# Side-chain requirements of an antibody Fv against a Chryseobacterium lipoyl-binding domain

The site examined here, on a lipoyl-binding domain-containing protein from Chryseobacterium, posed a mixed chemical problem. Methionine and phenylalanine side chains lay among acidic and polar ones, so a binder had to cover nonpolar surface without stranding charges or hydrogen-bonding groups. All structures and binding outcomes were computed, and none was measured.

Target sequence: MKIEEIRIPSMMGENVKVKKWYVKNNEMVKKNSLLVEIESGDFDMEINSNYSGKLKILLQEDSYGKTNDVLCTITY

Starting Fv: VH: EVQLVESGGGLVQPGGSLRLSCAASGFTISRALMSWVRQAPGKGLEWVSVIGFDGYTDYADSVKGRFTISRHNSKNTLYLQMNSLRAEDTAVYYCAREKRSIIVWGQGTTVTVSS VL: DIVMTQSPSFLSASVGDRVTITCRASQGISSYLAWYQQKPGKAPKLLIYAISKLYSGVPSRFSGSGSGTEFTLTISSLQPEDFATYYCQQLDLEGRMTFGQGTKLEIK

The two are predicted to dock like this:
Amino acid sequence: MKIEEIRIPSMMGENVKVKKWYVKNNEMVKKNSLLVEIESGDFDMEINSNYSGKLKILLQEDSYGKTNDVLCTITY
Amino acid sequence: EVQLVESGGGLVQPGGSLRLSCAASGFTISRALMSWVRQAPGKGLEWVSVIGFDGYTDYADSVKGRFTISRHNSKNTLYLQMNSLRAEDTAVYYCAREKRSIIVWGQGTTVTVSS
Amino acid sequence: DIVMTQSPSFLSASVGDRVTITCRASQGISSYLAWYQQKPGKAPKLLIYAISKLYSGVPSRFSGSGSGTEFTLTISSLQPEDFATYYCQQLDLEGRMTFGQGTKLEIK
Repeated sequence: MKIEEIRIPSMMGENVKVKKWYVKNNEMVKKNSLLVEIESGDFDMEINSNYSGKLKILLQEDSYGKTNDVLCTITY
Repeated sequence: EVQLVESGGGLVQPGGSLRLSCAASGFTISRALMSWVRQAPGKGLEWVSVIGFDGYTDYADSVKGRFTISRHNSKNTLYLQMNSLRAEDTAVYYCAREKRSIIVWGQGTTVTVSS
Repeated sequence: DIVMTQSPSFLSASVGDRVTITCRASQGISSYLAWYQQKPGKAPKLLIYAISKLYSGVPSRFSGSGSGTEFTLTISSLQPEDFATYYCQQLDLEGRMTFGQGTKLEIK
């Protein structure tokens, strides 16, 4: 059993909004599934999964995080 | 309405320095992901450096330690300080803005490094 | 590191032809993808943004498509002014622009 973390990318800074989750907590996701959209300033970024497995959301929609915060985990 | 205007290019000897400027209008540079991209004569596009949010910067390996990207928010201006210049740094240098899938960049400024 | 690989690197075609250029990402592409046209001695020009959206003033014969790791630029009926070098570009997770190596399109 492996747990992979998906983190807010380094260039996004200290005030990152989680705009929208496209998948639900505990959903089984596939490699390349669209997971989440995040925003800093006027820049938006979509993040896809690199893994197939069970998703656990750690930063909720409309909350704020910062670079290197864990958005979610994939367990496979 | 969005414009990027580069300046500061010129002829310089190897080992010399230049500072490139990129004046932005139509948007707030501190709210954007900004990059420098260069193109050597007859070659493809090569990413040079990016400045992100809250002090994040990154550089291509070929320029790391020699080039410094920065911005002055009240002047709405991006800079590239280029030190220890080499012949292979000869290129047209473009300032670029990332916003979703849209790139806005200027017409470039030419840097020539030769003896 | 993400690598963007264009194919073909060189293409010879006639006016009126349909042309397809492919750009493949090595993995992990969740960034926006754009296509540029560059003529000799000129700055690149944006053609397509957000994978498939036509930039203002670009002729409708240009179109973009793709998802995941594979993306295409299509010119439906090649015109004399379309002979140029074409680049794809995407933003990686470290904030770098990653360009394909280019596709030179020449008149046959």

Residues were numbered sequentially along each chain, not by an antibody scheme. Each candidate was made from, and compared with, the best design up to that point, called the parent.

## 1. Heavy-chain 33 and light-chain 30

Predicted affinity after changing L to M at heavy-chain position 33 and S to Y at light-chain position 30 was sharply reduced. The methionine kept the leucine's contacts with target M11 and F43, and the tyrosine reached target N50 as well as N48. However, heavy-chain F53 lost its backbone hydrogen bond to target M11 and its contacts with M12 and F43, which may explain why the parent was retained.

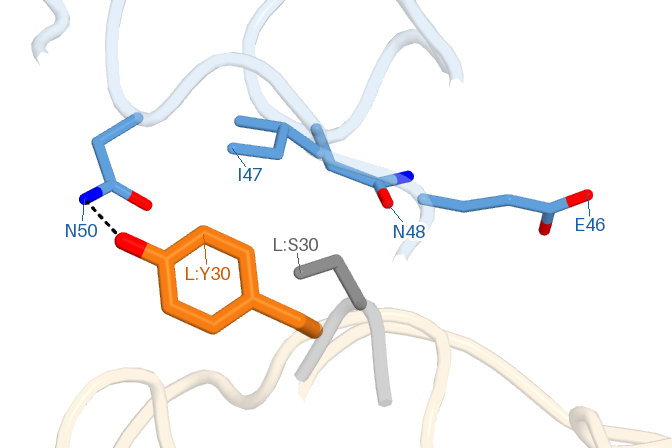
S to Y at light-chain position 30 near target N48 and N50, with the old side chain gray, the new one orange and the target blue. These views use one predicted model apiece and draw its polar contacts as dashes; the text counts only contacts that most of the models share.

## 2. Heavy-chain 33 and 52

The pairing of L to E at heavy-chain position 33 with G to I at position 52 amounted to a large predicted downgrade. No reliable binding geometry emerged. Plausibly, a carboxylate was ill suited to target M11 and F43, or isoleucine crowded the space that glycine had left beside M11.

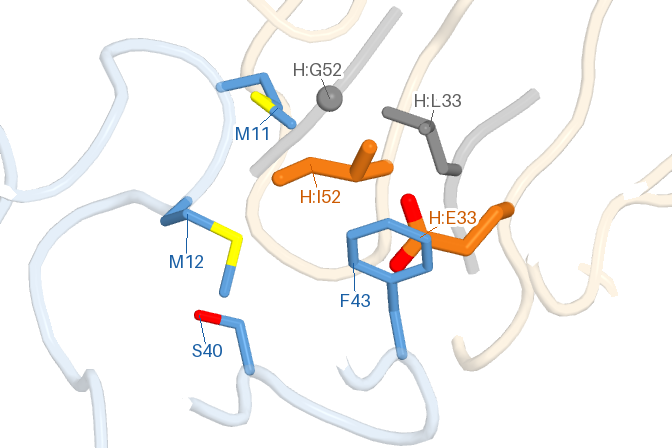
L to E at heavy-chain position 33 and G to I at 52, overlaid on the parent's pose near target M11 and F43.

## 3. Light-chain 92 and 94

For D to W at light-chain position 92 and E to F at position 94, the computed verdict was much poorer binding. Both acidic CDR-L3 residues had only grazed target M11, with position 92 also near M45. Aromatic rings might suit methionine, but the complex could not be placed with confidence, leaving the cause unresolved.

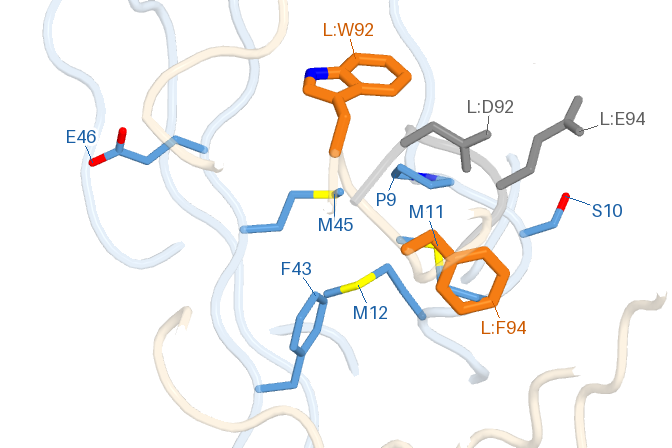
D to W at light-chain position 92 and E to F at 94, overlaid on the parent's pose near target M11 and M45.

## 4. Heavy-chain 33 and 54, light-chain 32

The candidate with L to M at heavy-chain position 33, D to G at heavy-chain 54 and Y to E at light-chain 32 was predicted to engage the target more strongly than the parent. The methionine again met target M11 and F43, while the glycine gave up a hydrogen bond to the target E14 backbone. The glutamate kept contact with target M45 and bonded to the E46 backbone, despite the like charge nearby. Heavy-chain R97 also gained a salt bridge to target D42, and heavy-chain E98 met F43. These gains apparently outweighed the losses, and all three changes were carried forward.

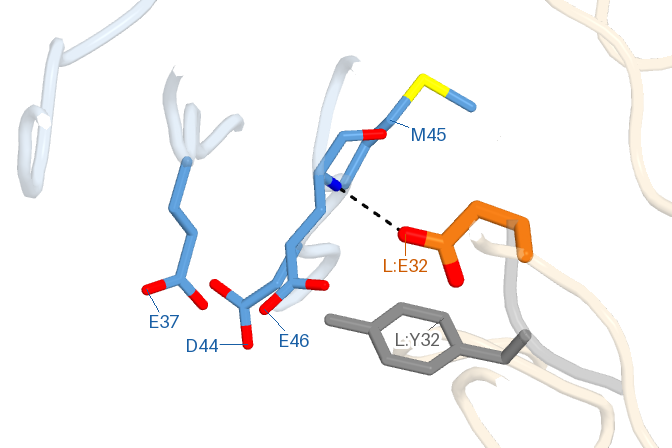
Y to E at light-chain position 32 beside target M45 and E46.

## 5. Light-chain 30 and 51

With S to Y at light-chain position 30 and I to K at position 51, modelled affinity appeared higher than the parent's. Where serine had made only marginal contact, tyrosine lay along target N48, S49 and N50 and formed a backbone hydrogen bond with N48. Lysine, replacing an isoleucine with no stable contact, also bonded to N48, although light-chain S31 and E32 lost their bonds to target E46. Both changes were kept. Since the tyrosine had also appeared in candidate 1, its value probably depended on its neighbors.

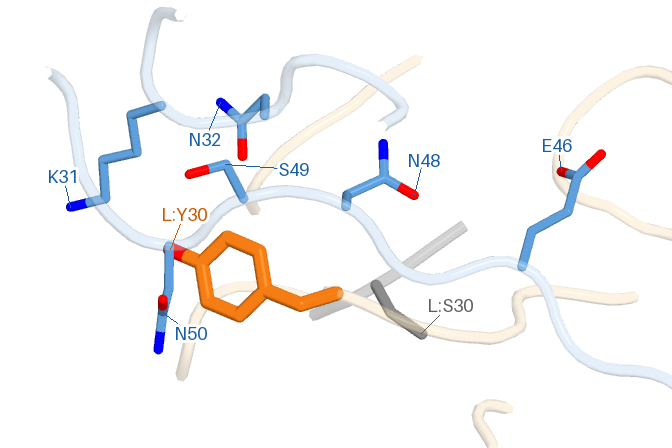
S to Y at light-chain position 30 beside target N48, S49 and N50.

## 6. Heavy-chain 33 and light-chain 30

When M to V at heavy-chain position 33 and Y to N at light-chain position 30 were assessed, predicted binding was roughly on par with the parent's. Valine still met target M11 and F43. Asparagine lost the ring's contacts but preserved the backbone bond to target N48, suggesting that the ring was dispensable here. The parent stood.

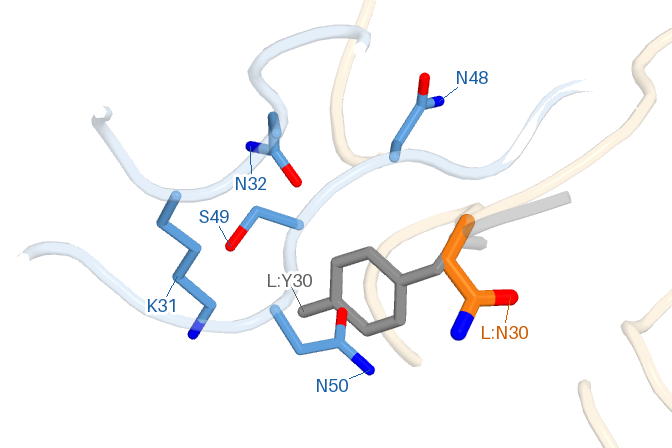
Y to N at light-chain position 30 beside target N48, S49 and N50.

## 7. Heavy-chain 31 and 56

Computed affinity after R to K at heavy-chain position 31 and Y to L at position 56 fell steeply. Lysine kept the backbone bond to target D42 but lost arginine's salt bridge and its contact with G41, so positive charge alone seemed insufficient. Leucine touched target M11 but, unlike tyrosine, not S10.

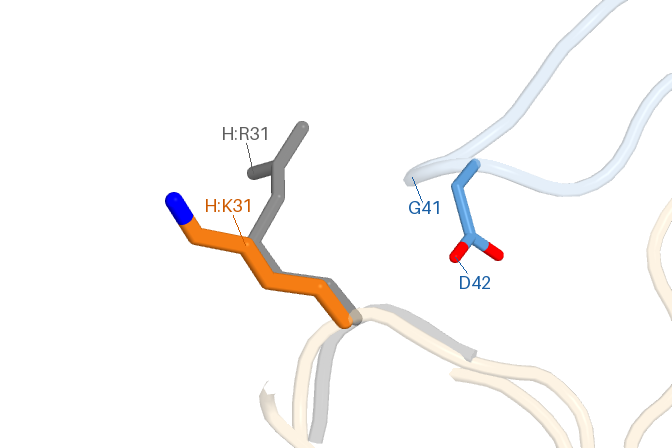
R to K at heavy-chain position 31 beside target G41 and D42.

## 8. Heavy-chain 53 and 56

Together, F to G at heavy-chain position 53 and Y to N at position 56 were a major downgrade in the prediction. The phenylalanine had contacted target M12, S40, G41 and F43 and formed a backbone bond with M11; glycine retained none of this. Heavy-chain R31 also lost its bonds to target D42. A new hydrogen bond from the asparagine to the target S10 backbone apparently could not compensate.

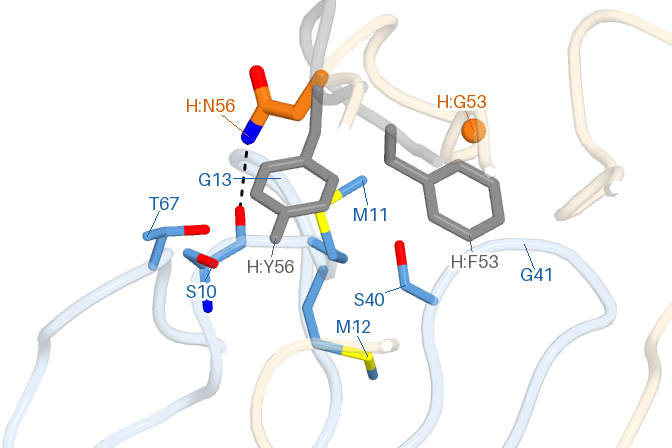
F to G at heavy-chain position 53 and Y to N at 56 near target S10, M11, M12 and S40.

## 9. Heavy-chain 31 and 56

The net result of R to T at heavy-chain position 31 and Y to L at position 56 was far poorer predicted binding. Short, neutral threonine kept only the backbone bond to target D42, and leucine again missed target S10. Because candidate 7 shared this leucine, the cost of losing the arginine could not be isolated.

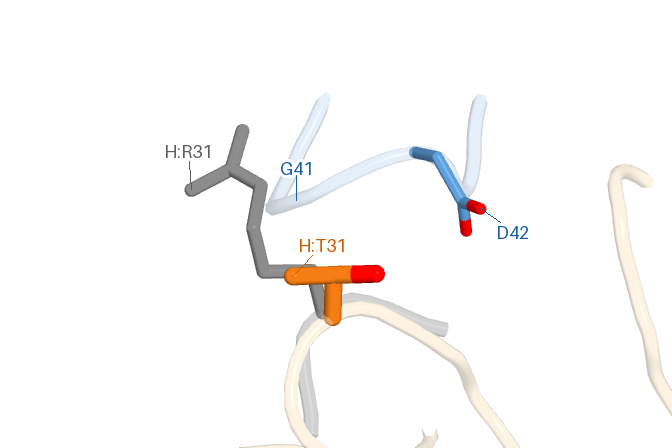
R to T at heavy-chain position 31 beside target G41 and D42.

## 10. Heavy-chain 97 and 99, light-chain 91

Carrying R to L at heavy-chain position 97, K to E at heavy-chain 99 and L to I at light-chain 91, this candidate was expected to bind far less strongly than the parent. The original residues had held target D42, D44 and F43, respectively, and the new complex had no dependable pose. Removing two positive charges and adding a negative one probably opposed this acidic stretch.

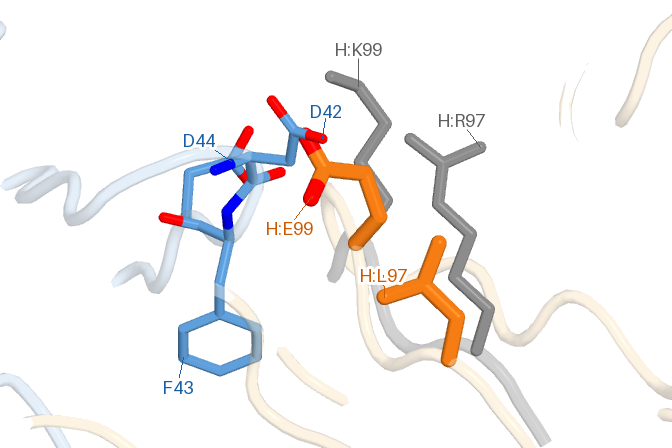
K to E at heavy-chain position 99 and R to L at 97, overlaid on the parent's pose near target D42 and D44.

## 11. Heavy-chain 52 and 99, light-chain 30

Following G to K at heavy-chain position 52, K to R at heavy-chain 99 and Y to K at light-chain 30, modelled affinity appeared much lower. The lysine at 52 pressed against target M11, and heavy-chain Y56 lost both S10 and M11, perhaps through crowding. The arginine bonded to the backbone of target D42 instead of D44, while the light-chain lysine preserved the backbone bond to target N48.

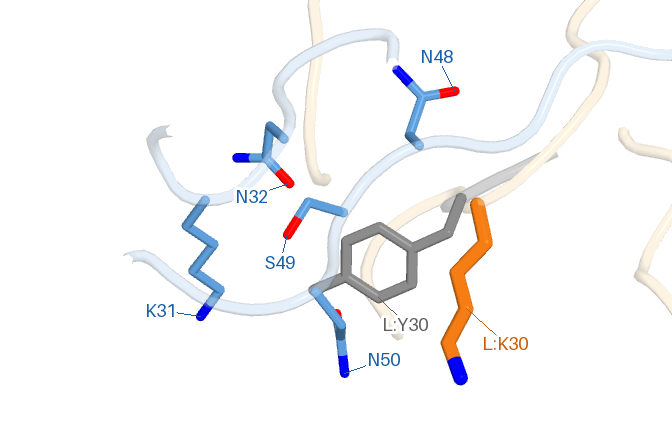
Y to K at light-chain position 30 beside target N48 and N50.

## 12. Heavy-chain 33 and 103

On assessment of M to F at heavy-chain position 33 and I to D at position 103, predicted binding was stronger than the parent's. Phenylalanine met the same target residues, M11 and F43, and its flat ring may have fitted them more closely. Neither residue at 103 made steady target contact, though an indirect effect remained possible. Light-chain E32 regained target M45 and E46, while heavy-chain R97 lost its salt bridge to D42. This candidate became the parent.

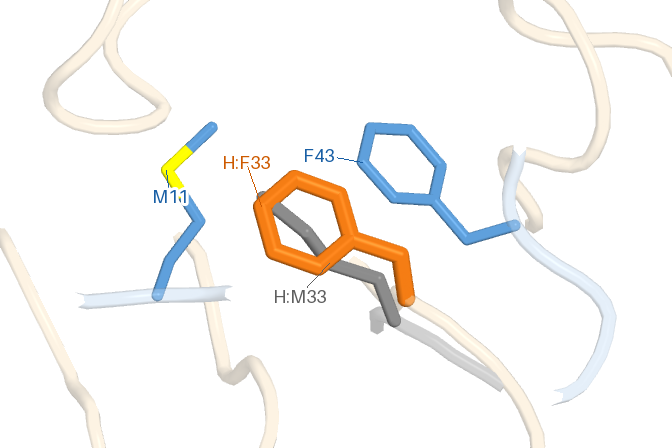
M to F at heavy-chain position 33 against target M11 and F43.

## 13. Heavy-chain 53 and 100, light-chain 30

Predicted affinity after F to K at heavy-chain position 53, R to G at heavy-chain 100 and Y to I at light-chain 30 was greatly reduced. Lysine retained target M11 and M12 but lost S40 and F43, and glycine forfeited arginine's salt bridges to target E37 and E46. Isoleucine kept the backbone bond to target N48, making the heavy-chain changes the likelier causes.

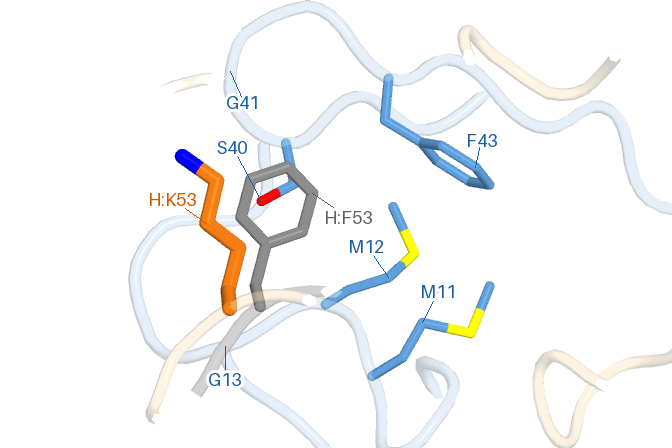
F to K at heavy-chain position 53 near target M12, S40 and F43.

## 14. Heavy-chain 52 and 99

The combination of G to D at heavy-chain position 52 and K to S at position 99 represented a severe computed downgrade. No trustworthy pose was obtained. Aspartate may have crowded target M11, and serine removed a positive charge from the residue whose backbone had bonded to target D44.

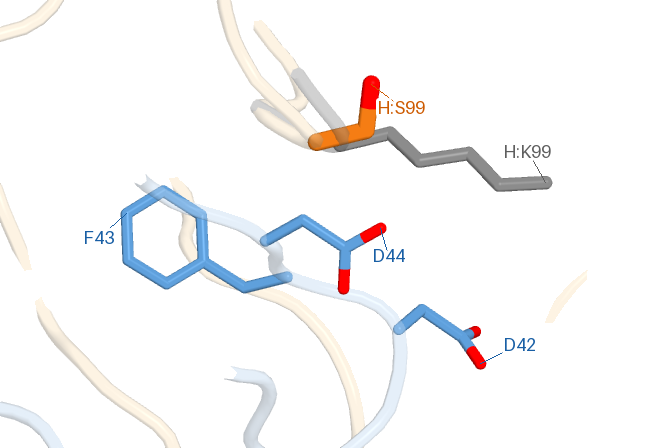
K to S at heavy-chain position 99, overlaid on the parent's pose near target D42, F43 and D44.

## 15. Light-chain 31 and 32

For S to N at light-chain position 31 and E to Q at position 32, the prediction came down to poorer binding. Asparagine contacted target L34 and bonded to E46, and glutamine kept M45 while removing the like-charge pairing. Yet both bonds to the target E46 backbone disappeared, as did the backbone bond between light-chain Y30 and target N48. These seemed to matter more than relieving repulsion.

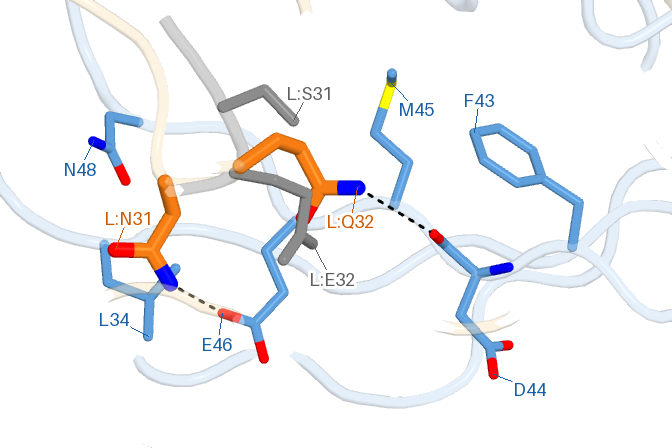
S to N at light-chain position 31 and E to Q at 32 near target L34, M45 and E46.

## 16. Heavy-chain 52 and 53, light-chain 92

The candidate bearing G to L at heavy-chain position 52, F to P at heavy-chain 53 and D to R at light-chain 92 engaged the target far more weakly than the parent in the model. Leucine reached target M11 and M12, but proline, which lacks an amide hydrogen, lost the backbone bond to M11 and merely brushed S40 and G41. The arginine remained peripheral, so the damage probably arose in CDR-H2.

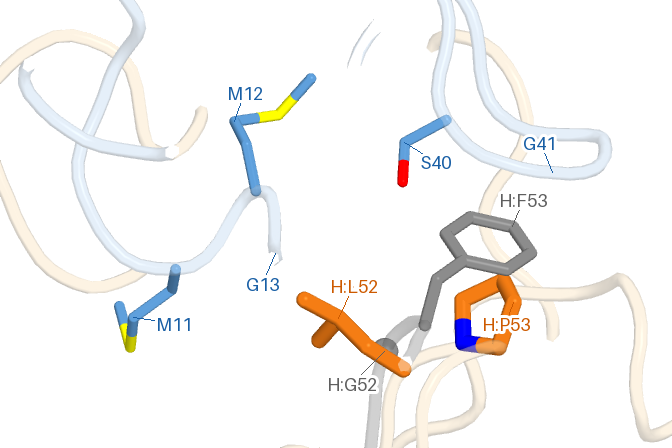
F to P at heavy-chain position 53 and G to L at 52, with the parent overlaid on the new pose near target M11, M12 and S40.

## 17. Heavy-chain 53 and 98

With F to L at heavy-chain position 53 and E to K at position 98, computed affinity appeared lower than the parent's. Lysine contacted target F43 as glutamate had. Leucine kept only target S40, losing M12, F43 and the backbone bond to M11, which suggested that hydrophobicity could not replace the ring's reach.

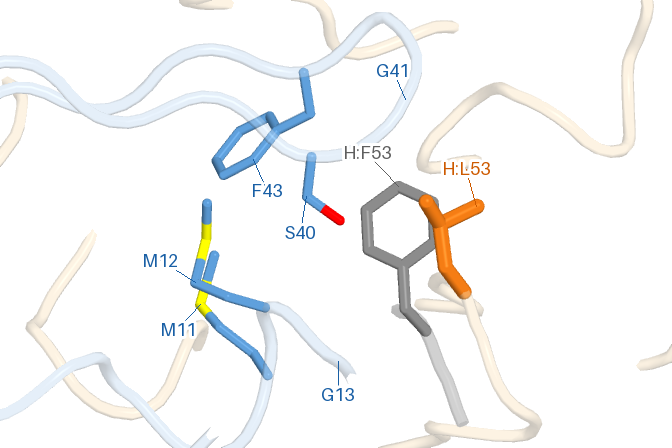
F to L at heavy-chain position 53 near target M11, M12, S40 and F43.

## 18. Heavy-chain 31 and 53, light-chain 91

When R to Y at heavy-chain position 31, F to T at heavy-chain 53 and L to I at light-chain 91 were evaluated, predicted binding was far weaker than the parent's. Tyrosine lost the salt bridge to target D42, and threonine exchanged the ring's contacts for a hydrogen bond to target S40. Isoleucine added target M45 to F43, apparently too little to offset these losses.

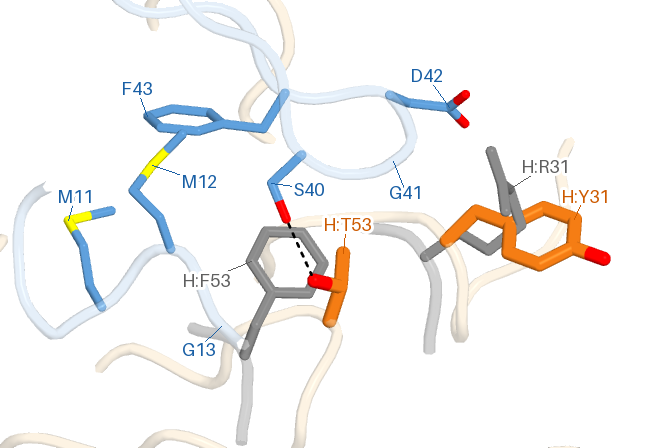
F to T at heavy-chain position 53 and R to Y at 31 near target S40, D42 and F43.

## What the predictions favored

Candidate 12 was the best design, with a confidently modelled interface and far stronger predicted binding than the starting Fv. It carried heavy-chain F33, G54 and D103 and light-chain Y30, E32 and K51.

Final Fv: VH: EVQLVESGGGLVQPGGSLRLSCAASGFTISRAFMSWVRQAPGKGLEWVSVIGFGGYTDYADSVKGRFTISRHNSKNTLYLQMNSLRAEDTAVYYCAREKRSIDVWGQGTTVTVSS VL: DIVMTQSPSFLSASVGDRVTITCRASQGIYSELAWYQQKPGKAPKLLIYAKSKLYSGVPSRFSGSGSGTEFTLTISSLQPEDFATYYCQQLDLEGRMTFGQGTKLEIK

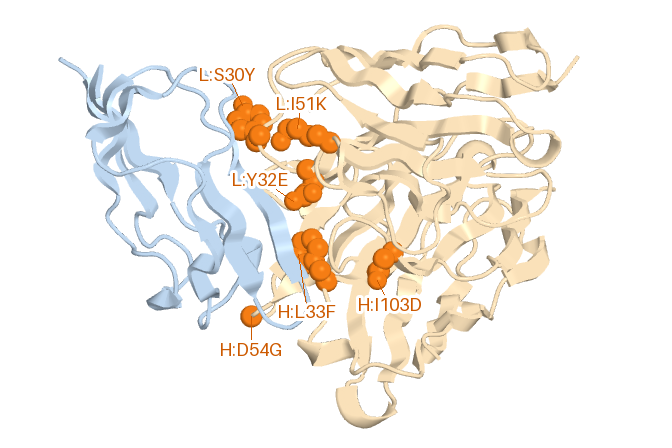
The final complex, with the target pale blue, the binder pale orange and side chains that differ from the start as orange spheres.

Because changes were always combined, these preferences remained inferences. Over target M11, M12 and F43, the predictions favored phenylalanine at heavy-chain 53, a nonpolar residue at 33, tyrosine at 56 and glycine at 52, with light-chain L91 also covering F43. Along the acidic strand, they favored heavy-chain R31 and R100 for salt bridges and K99 opposite target D44. Around target E46 and N48, they favored backbone hydrogen bonds from light-chain 30 to 32, with S31 and E32 retained and some latitude at 30, supported by light-chain K51 reaching both target residues.

The changes to avoid, on this computed evidence, were enlarging heavy-chain 52, removing the rings at 53 or 56, placing an acid at 33, stripping positive charge from the loops facing the target's carboxylates, and installing aromatic residues at light-chain 92 and 94 together.